Student: How does a binder cover exposed oily side chains while accommodating the lysines and arginines around them? That is the problem at this site on a bacterial DUF4442 domain-containing protein.

The target is: MTINPRKLNAFLMFKLPSAYLTGVRTKYLDNDKCIVSVKHRWINQNPFKSLFWAVQGMAAELTTGALIIKKIKATNKDIAMLLVKNDASYSKKATGRITFECSEGKLIDKVIEKTIESKEGQTITLNVIGKNSDNIEVSKFSFTWSMKVRV

The starting 84-residue minibinder is: GDEYDNDSLDELFALGGVTEDQAFDFIDTGKSKNPILIRFVLRASKEMLVRLRAALARDPGDEELQQAIRDAEAFKRAAERNLQ

This is the structural model for those sequences.
């Protein structure tokens, strides 16, 4: 089964309605990268009329989760995934449309191979940059995922 | 602990007794023989429509909210067709 932006956005509607309602949308997904978009609007703003940090966090996390899900589905293995840590910094007011990108798909391939081979839990830390429409960084995230083959 | 026991990829995508493949097949085709999936989609899309319409009322020209409403309506109608 092919994992693509359309399926992920429908999945958000049913399984992560807060992300869907606040406008989080996957725009691009291949084996190497994922791009997620969210537009600042009243429903997703902080009191200072910019994009709320938690909405940025949901969008950023999705870039990493989408890549992992796509790659796990490409195996014939039952691999569980769990987010165990995140870090964030915010460098500029987030207004307009913000895009979040994770481009570390090859690193995920290496960790999945180790996960299958070792049958032990493995962790990976993935980096995400949020940029405004002028291509200026407004936020930076890291997400640490744990993966393990189910027995 | 044993946080992986029920956190399989299947369970992450599951919709209350439904496999992820069944859910994605419904998203692709609008058809399912699984009444649990159909009832879940119907309930979830109805609830989402309430929220999206309220959000659109505050931003009436927002094309992404308009599209989200059309998509949720399409899932609602697909679920209804499968109940007939």
């Amino acid at each position: 089964m092919t994992i693509n932006p359309r399926k992920l956005n429908a999945f958000l509607m049913f399984k992560l309605p807060s992300a869907y309602l606040t406008g989080v949308r996957t725009k691009y997904l291949d084996n190497d990268k994922c791009i997620v978009s969210v537009k600042h609007r009243w429903i997703n703003q902080n009191p200072f009329k910019s994009l709320f940090w938690a909405v940025q966090g949901m969008a950023a996390e999705l870039t990493t989760g989408a890549l992992i899900i796509k790659k796990i589905k490409a195996t014939n293995k039952d691999i569980a995934m769990l987010l165990v840590k995140n870090d964030a910094s915010y460098s500029k007011k987030a207004t307009g449309r913000i895009t979040f990108e994770c481009s570390e798909g090859k690193l995920i391939d290496k960790v999945i191979e180790k996960t299958i081979e070792s049958k032990e839990g493995q962790t990976i830390t993935l980096n995400v940059i949020g940029k405004n429409s002028d291509n200026i960084e407004v936020s930076k995230f890291s997400f640490t995922w744990s993966m393990k083959v189910r027995v | 602990g044993d946080e992986y026991d029920n956190d399989s990829l299947d369970e992450l995508f599951a919709l209350g007794g439904v496999t992820e493949d069944q859910a994605f097949d419904f998203i692709d085709t609008g058809k399912s023989k699984n009444p649990i999936l159909i009832r879940f989609v119907l309930r979830a899309s109805k609830e989402m429509l309430v929220r999206l319409r309220a959000a659109l009322a505050r931003d009436p020209g927002d094309e992404e909210l308009q599209q989200a409403i059309r998509d949720a309506e399409a899932f609602k109608r697909a679920a209804e067709r499968n109940l007939q």

Tutor: The structures and outcomes here are all computed, so real binding may differ. Each round mutates the parent, meaning the best binder so far, and is judged against it.

Student: A55, in binder helix 3, has no lasting target contact. Would A55Q likely compromise the hold?

Tutor: Unlikely; the hold is predicted to tighten. Glutamine hydrogen-bonds to the backbone of target L21 and rests against I43, apparently bridging a gap that alanine cannot. This variant becomes the parent.

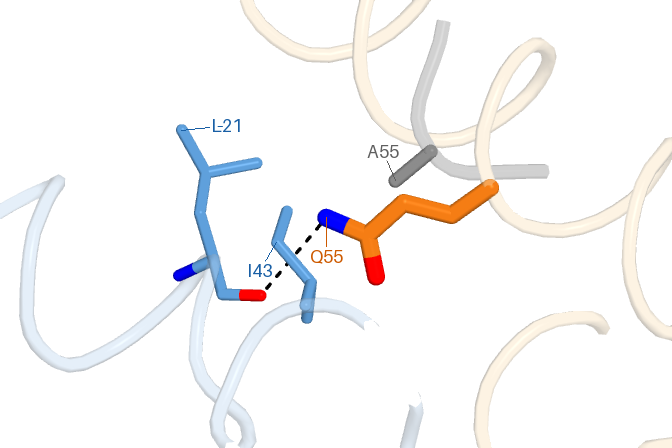
A55Q beside target L21 and I43, with the old side chain gray, the new one orange and target residues blue. Here and below, any dashes link polar atoms that lie close in one sampled model; the description keeps to bonds found in a majority of the models.

Student: Binder D28 forms a salt bridge with target K7, and binder L65 touches target R41. Where does D28Y+L65E stand?

Tutor: Behind the parent in predicted binding. Glutamate pairs with target R41, while tyrosine merely leans on K7. The lost salt bridge may outweigh the new one, though neither mutation is tested alone.

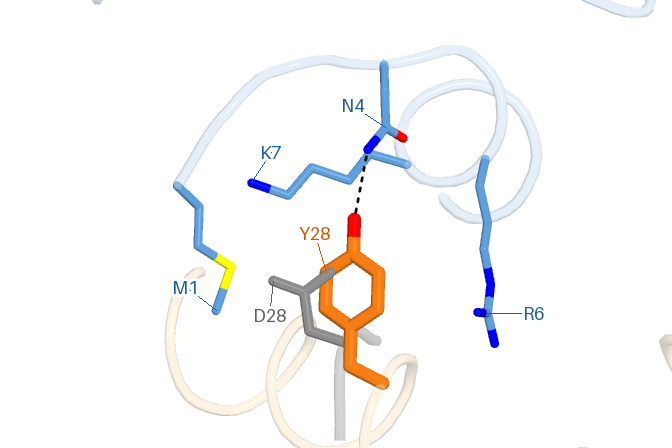
D28Y near target R6 and K7.

Student: In binder helix 4, E64 pairs with target K27, R41 and R97, while A72 meets target M13. Does binding survive E64Q+A72I intact?

Tutor: No, it is predicted to weaken sharply, and the binder shifts. Glutamine touches target R25 and hydrogen-bonds to R41; isoleucine touches target M13 and Y20. Lost charge, added bulk or both could be responsible.

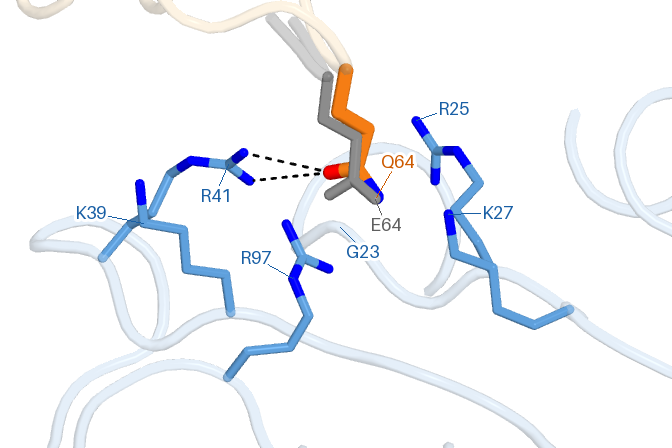
E64Q among target R25, K27, R41 and R97.

Student: Binder E20 pairs with target K73, and binder Q55 holds the target's L21 backbone. Would E20Y+Q55F loosen the grip?

Tutor: Yes, that is the prediction. Tyrosine lies against target I3 and K73, phenylalanine against L21 and I43. The rings probably fail to repay the lost salt bridge and hydrogen bond.

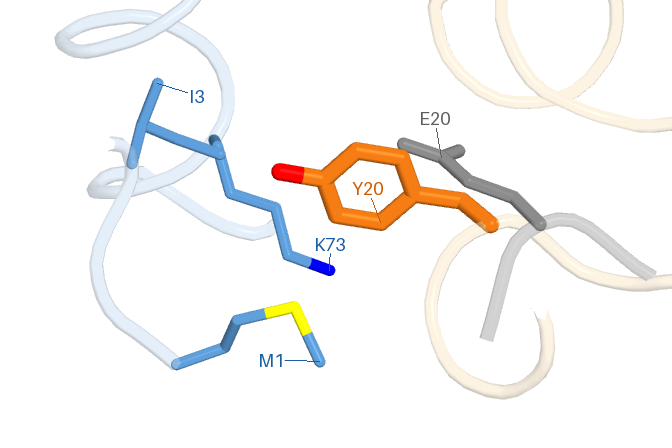
E20Y near target M1, I3 and K73.

Student: Binder L15 grazes target K15, and binder R51 rests on target L21. How does L15R+R51L compare with the parent?

Tutor: Level in predicted binding, so the parent stays. The new arginine finds no regular partner, while leucine keeps the contact with target L21, which apparently needs no charge.

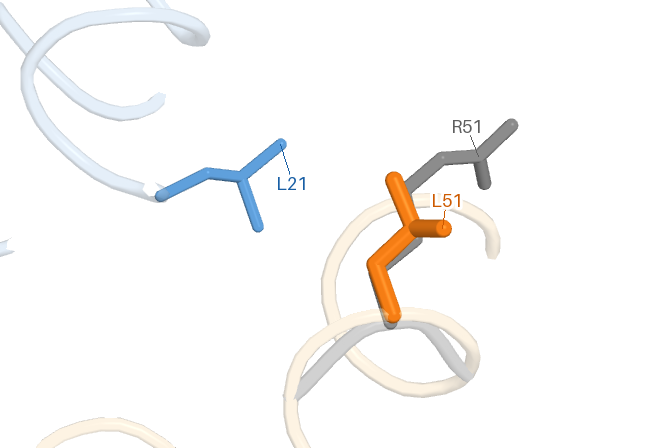
R51L beside target L21.

Student: L12, in binder helix 1, touches target F11. Does binding withstand L12R?

Tutor: Yes, it is expected to stay intact. Arginine makes no lasting contact, but binder F24 now reaches target F11 and may compensate.

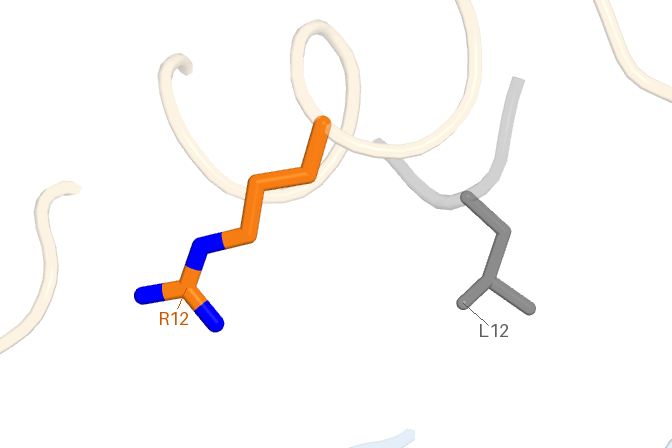
L12R, with the old binder laid onto the new pose and no target residue close enough to draw.

Student: F75, in binder helix 4, covers target A10, M13 and F14. Would F75I compromise the hold?

Tutor: Yes, the modelled hold weakens. Isoleucine reaches the same residues, perhaps covering them less fully than a ring. Elsewhere, binder E20 loses its salt bridge to target K73.

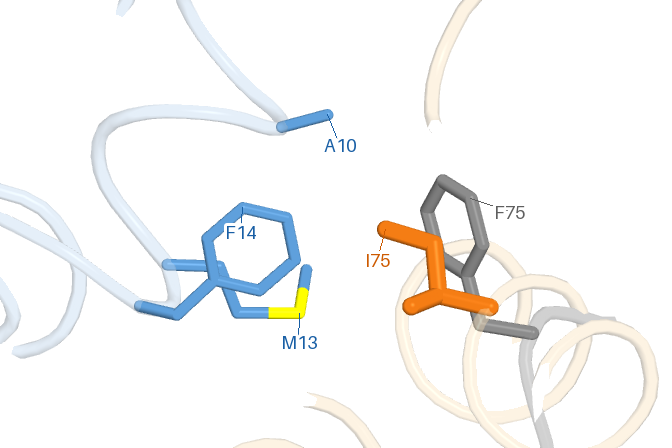
F75I against target A10, M13 and F14.

Student: L52, in binder helix 3, sits against target Y20 and L21. Where does L52Y rank?

Tutor: Far behind the parent in predicted binding. Tyrosine adds hydrogen bonds to target R25 and the Y20 backbone, but the binder shifts. Its I27 loses a backbone hydrogen bond to target R6, and its A72 leaves target M13. The ring seems too bulky for the original fit.

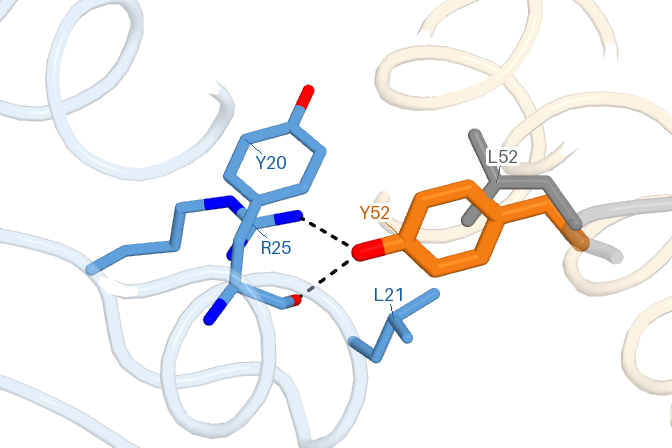
L52Y beside target Y20, L21 and R25.

Student: Binder L15 only brushes target K15. Does binding survive L15I intact?

Tutor: Yes, as modelled. Isoleucine brushes it just as lightly. With arginine also tolerated, this position probably contributes little.

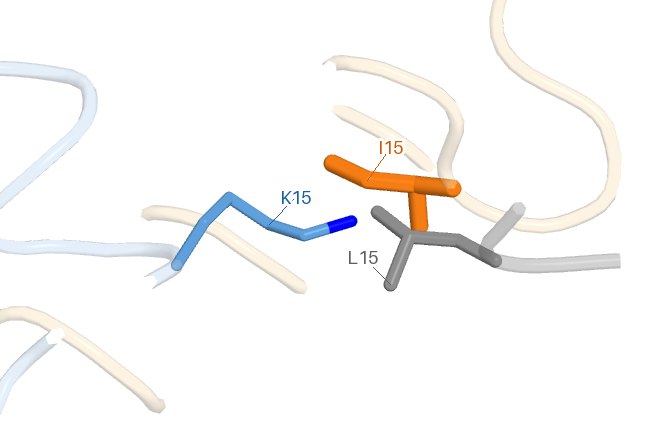
L15I near target K15.

Student: Back at binder L12, against target F11, would L12V loosen the hold?

Tutor: Unlikely; the predicted hold stays about the same. Valine gives up the contact, as arginine does, suggesting that it is dispensable.

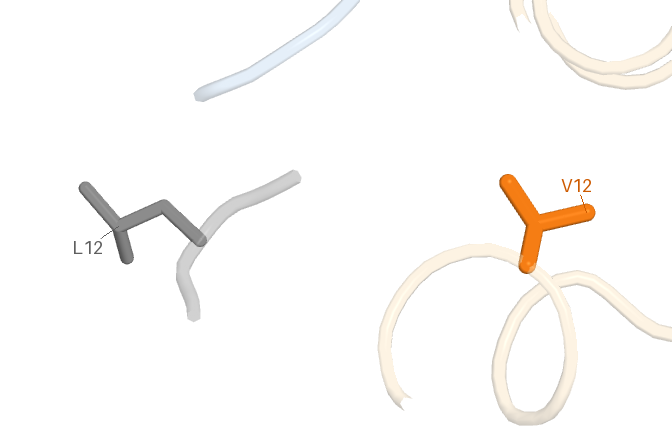
L12V, with the old binder overlaid on the new pose and no target residue within drawing range.

Student: D62, in a binder loop, pairs with target K39 and R41. Where does D62M stand?

Tutor: Level with the parent in computed binding. Methionine lies along target R41, which loses its salt bridge to binder E64 but gains a hydrogen bond from binder Q55. The new contacts may offset the lost charge pairs.

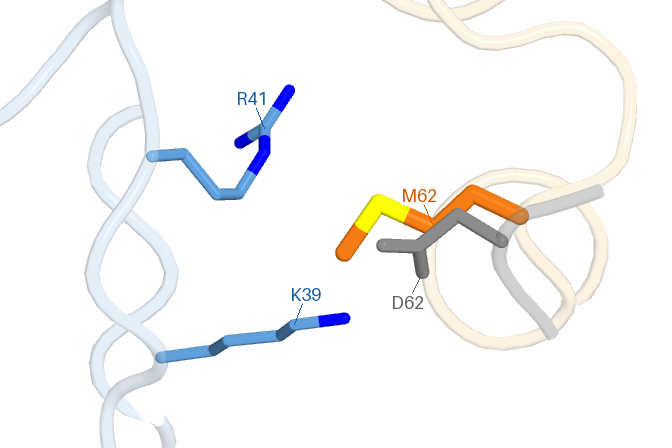
D62M beside target K39 and R41.

Student: N6, in the binder's opening loop, touches target L82. Does binding withstand N6W?

Tutor: Yes, with little predicted change. Tryptophan instead meets target A80, S146 and K148. Contacts from a potentially mobile loop may be worth little.

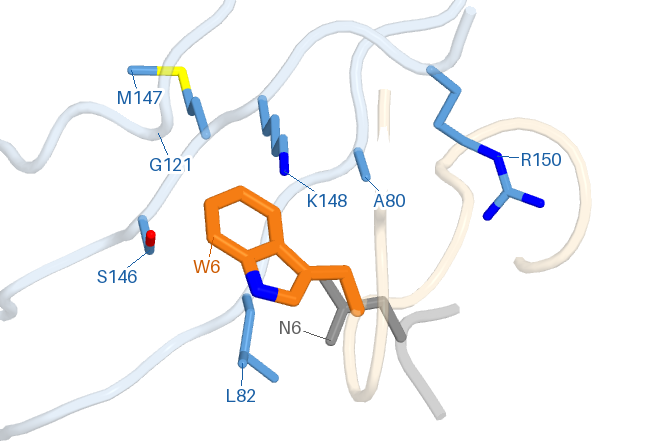
N6W near target A80, L82, S146 and K148.

Student: In that same loop, S8 touches target R150. Would S8N compromise the hold?

Tutor: Unlikely; a similar hold is expected. Asparagine has no consistent partner, so the serine contact appears unimportant.

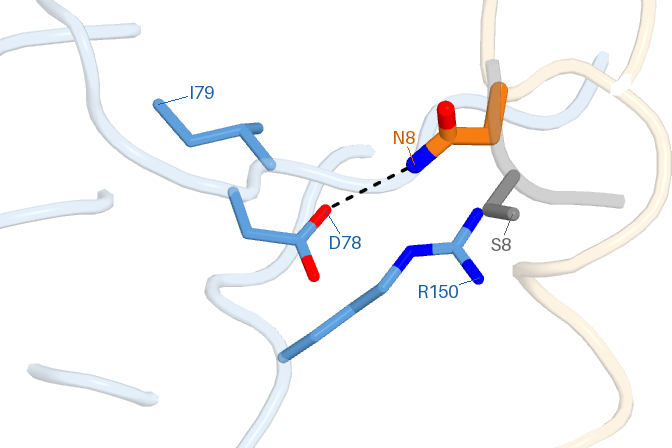
S8N near target D78, I79 and R150.

Student: A44, in binder helix 3, meets target F14. How does A44I compare?

Tutor: Level in predicted binding. Isoleucine meets the same ring, and its extra carbons seem to add little. The parent still carries only A55Q.

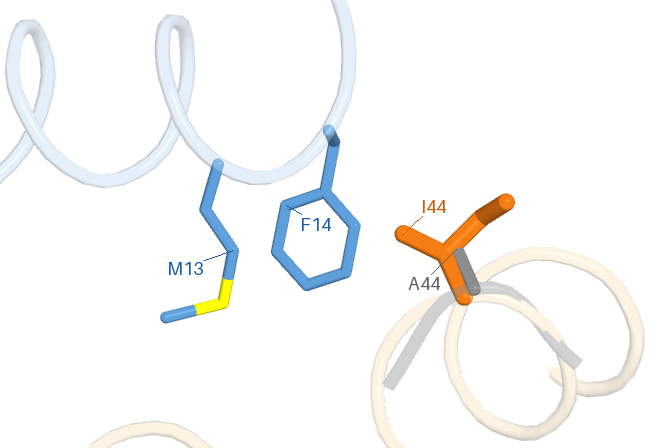
A44I beside target M13 and F14.

Student: Binder A23, in helix 2, lacks a regular partner, and binder S45 skims target F14. Does binding survive A23V+S45T intact?

Tutor: Yes, and it is predicted to improve. Valine reaches target F11, while threonine still skims F14. Binder L9 also gains contact with target F14 and K15, and binder D10 with K15. Fuller coverage of the oily patch may explain it, though neither mutation can take sole credit. Both join the parent.

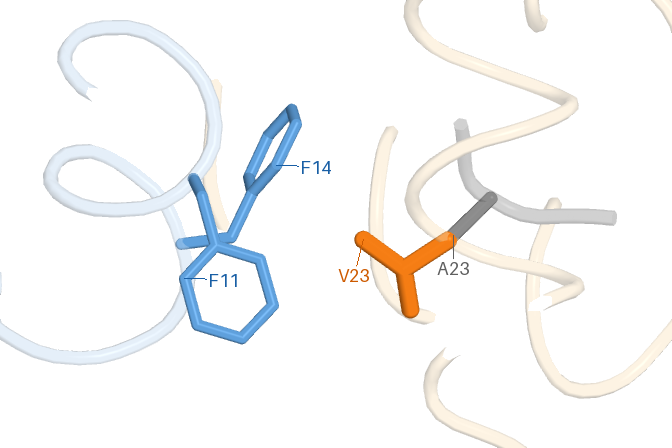
A23V beside target F11 and F14.

Student: Binder I27 nestles among target K7, A10, F11 and F14, and its backbone hydrogen-bonds to target R6. Would I27E compromise the hold?

Tutor: Yes, severely in the prediction. No reliable bound arrangement emerges, so new contacts are unknown. Burying a charge against those nonpolar groups is probably costly.

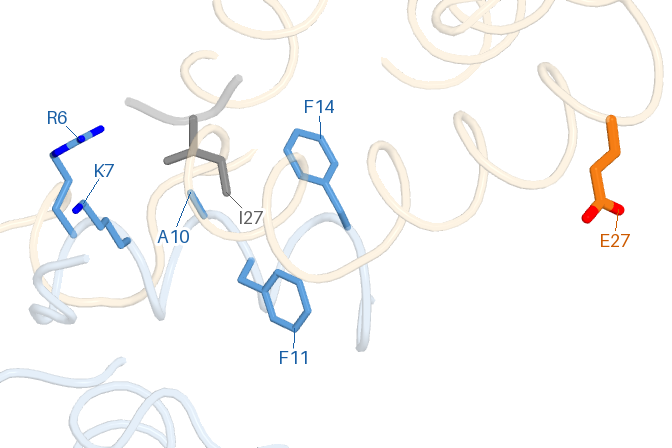
I27E laid onto the parent's pose, near target R6, K7, A10, F11 and F14.

Student: Binder F24 spans target M1, I3, K7 and F11, while binder D71 hardly reaches target M13 and Y20. Where does F24Q+D71I stand?

Tutor: Far behind in predicted binding, with no trustworthy placement on the target. Losing the ring's broad coverage is a plausible cause, but D71I could contribute.

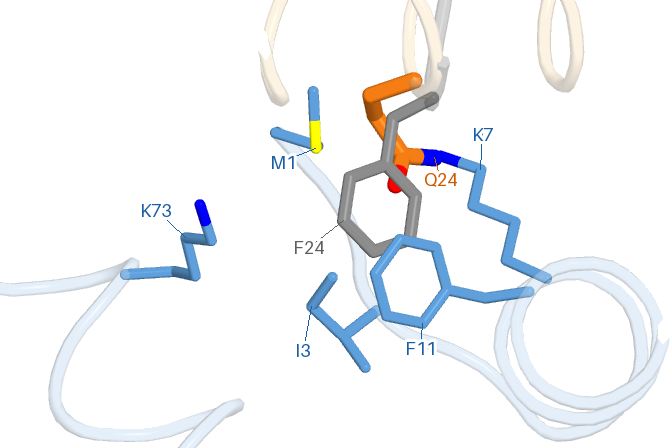
F24Q laid onto the parent's pose, near target M1, I3, K7 and F11.

Student: Binder E64 pairs with target K27, R41 and R97, and binder A68 meets target Y20. Does binding withstand E64R+A68L?

Tutor: No, it is predicted to weaken greatly, and the binder's placement becomes uncertain. Arginine may repel the positive cluster, and leucine may crowd target Y20; their effects cannot be separated.

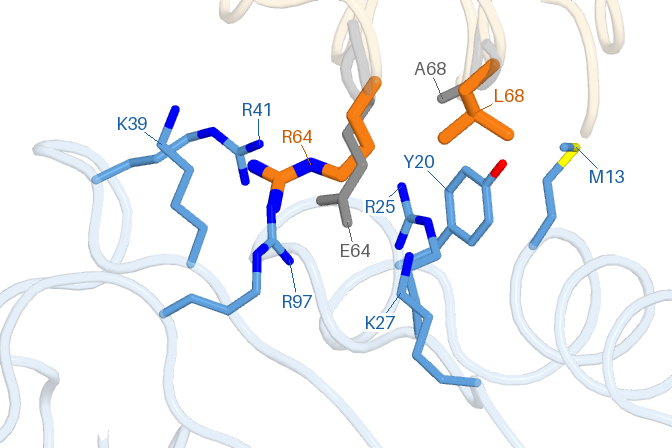
E64R+A68L laid onto the parent's pose, near target Y20, K27, R41 and R97.

Student: Returning to binder I27, amid target K7, A10, F11 and F14, would I27W loosen the grip?

Tutor: Yes, a weaker grip is predicted. Tryptophan keeps the backbone bond to target R6 and touches A10 and F14, but loses K7 and F11. Binder L9 also leaves target F14. Taken with I27E, this suggests that both shape and nonpolar character matter.

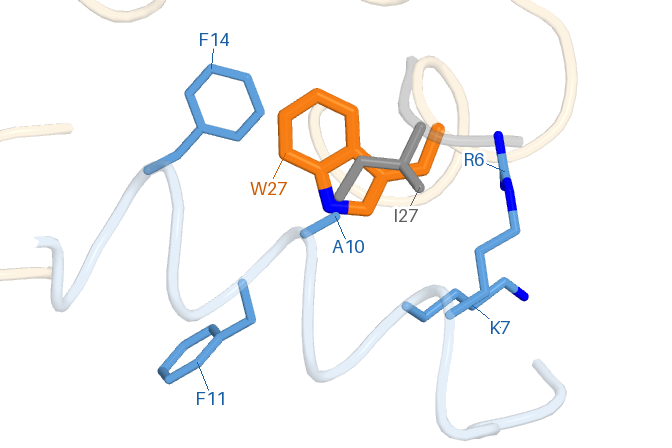
I27W among target R6, K7, A10, F11 and F14.

Student: Which design ranks best overall?

Tutor: The one carrying A23V+S45T+A55Q. Its predicted binding is far better than the start's, and its interface is confidently modelled.

Its sequence is: GDEYDNDSLDELFALGGVTEDQVFDFIDTGKSKNPILIRFVLRATKEMLVRLRAQLARDPGDEELQQAIRDAEAFKRAAERNLQ

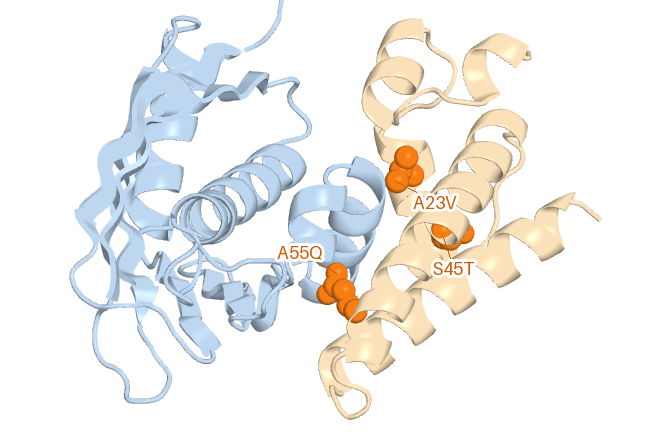
The whole complex, with the target pale blue, the binder pale orange and the A23V+S45T+A55Q side chains as orange spheres.

Student: So what does this target want from a binder?

Tutor: The predictions favor closely fitted nonpolar side chains over target A10, F11, M13, F14, Y20 and L21. On the binder, that means isoleucine at 27, an aromatic ring at 75, leucine at 52 and probably phenylalanine at 24. Valine at 23 and threonine at 45 help as a pair.

Around that patch, they favor glutamine at binder position 55 to reach the target's L21 backbone. Acidic binder residues also appear useful: E64 facing target K27, R41 and R97, D28 facing target K7, and E20 facing target K73. That evidence comes only from paired mutations.

Binder positions 6, 8, 12, 15, 44, 51 and 62 tolerate the replacements tried, without predicted gain. The changes to avoid are charge at 27, oversized rings at 27 or 52, a smaller side chain at 75, and probably removing or reversing the charge at 64.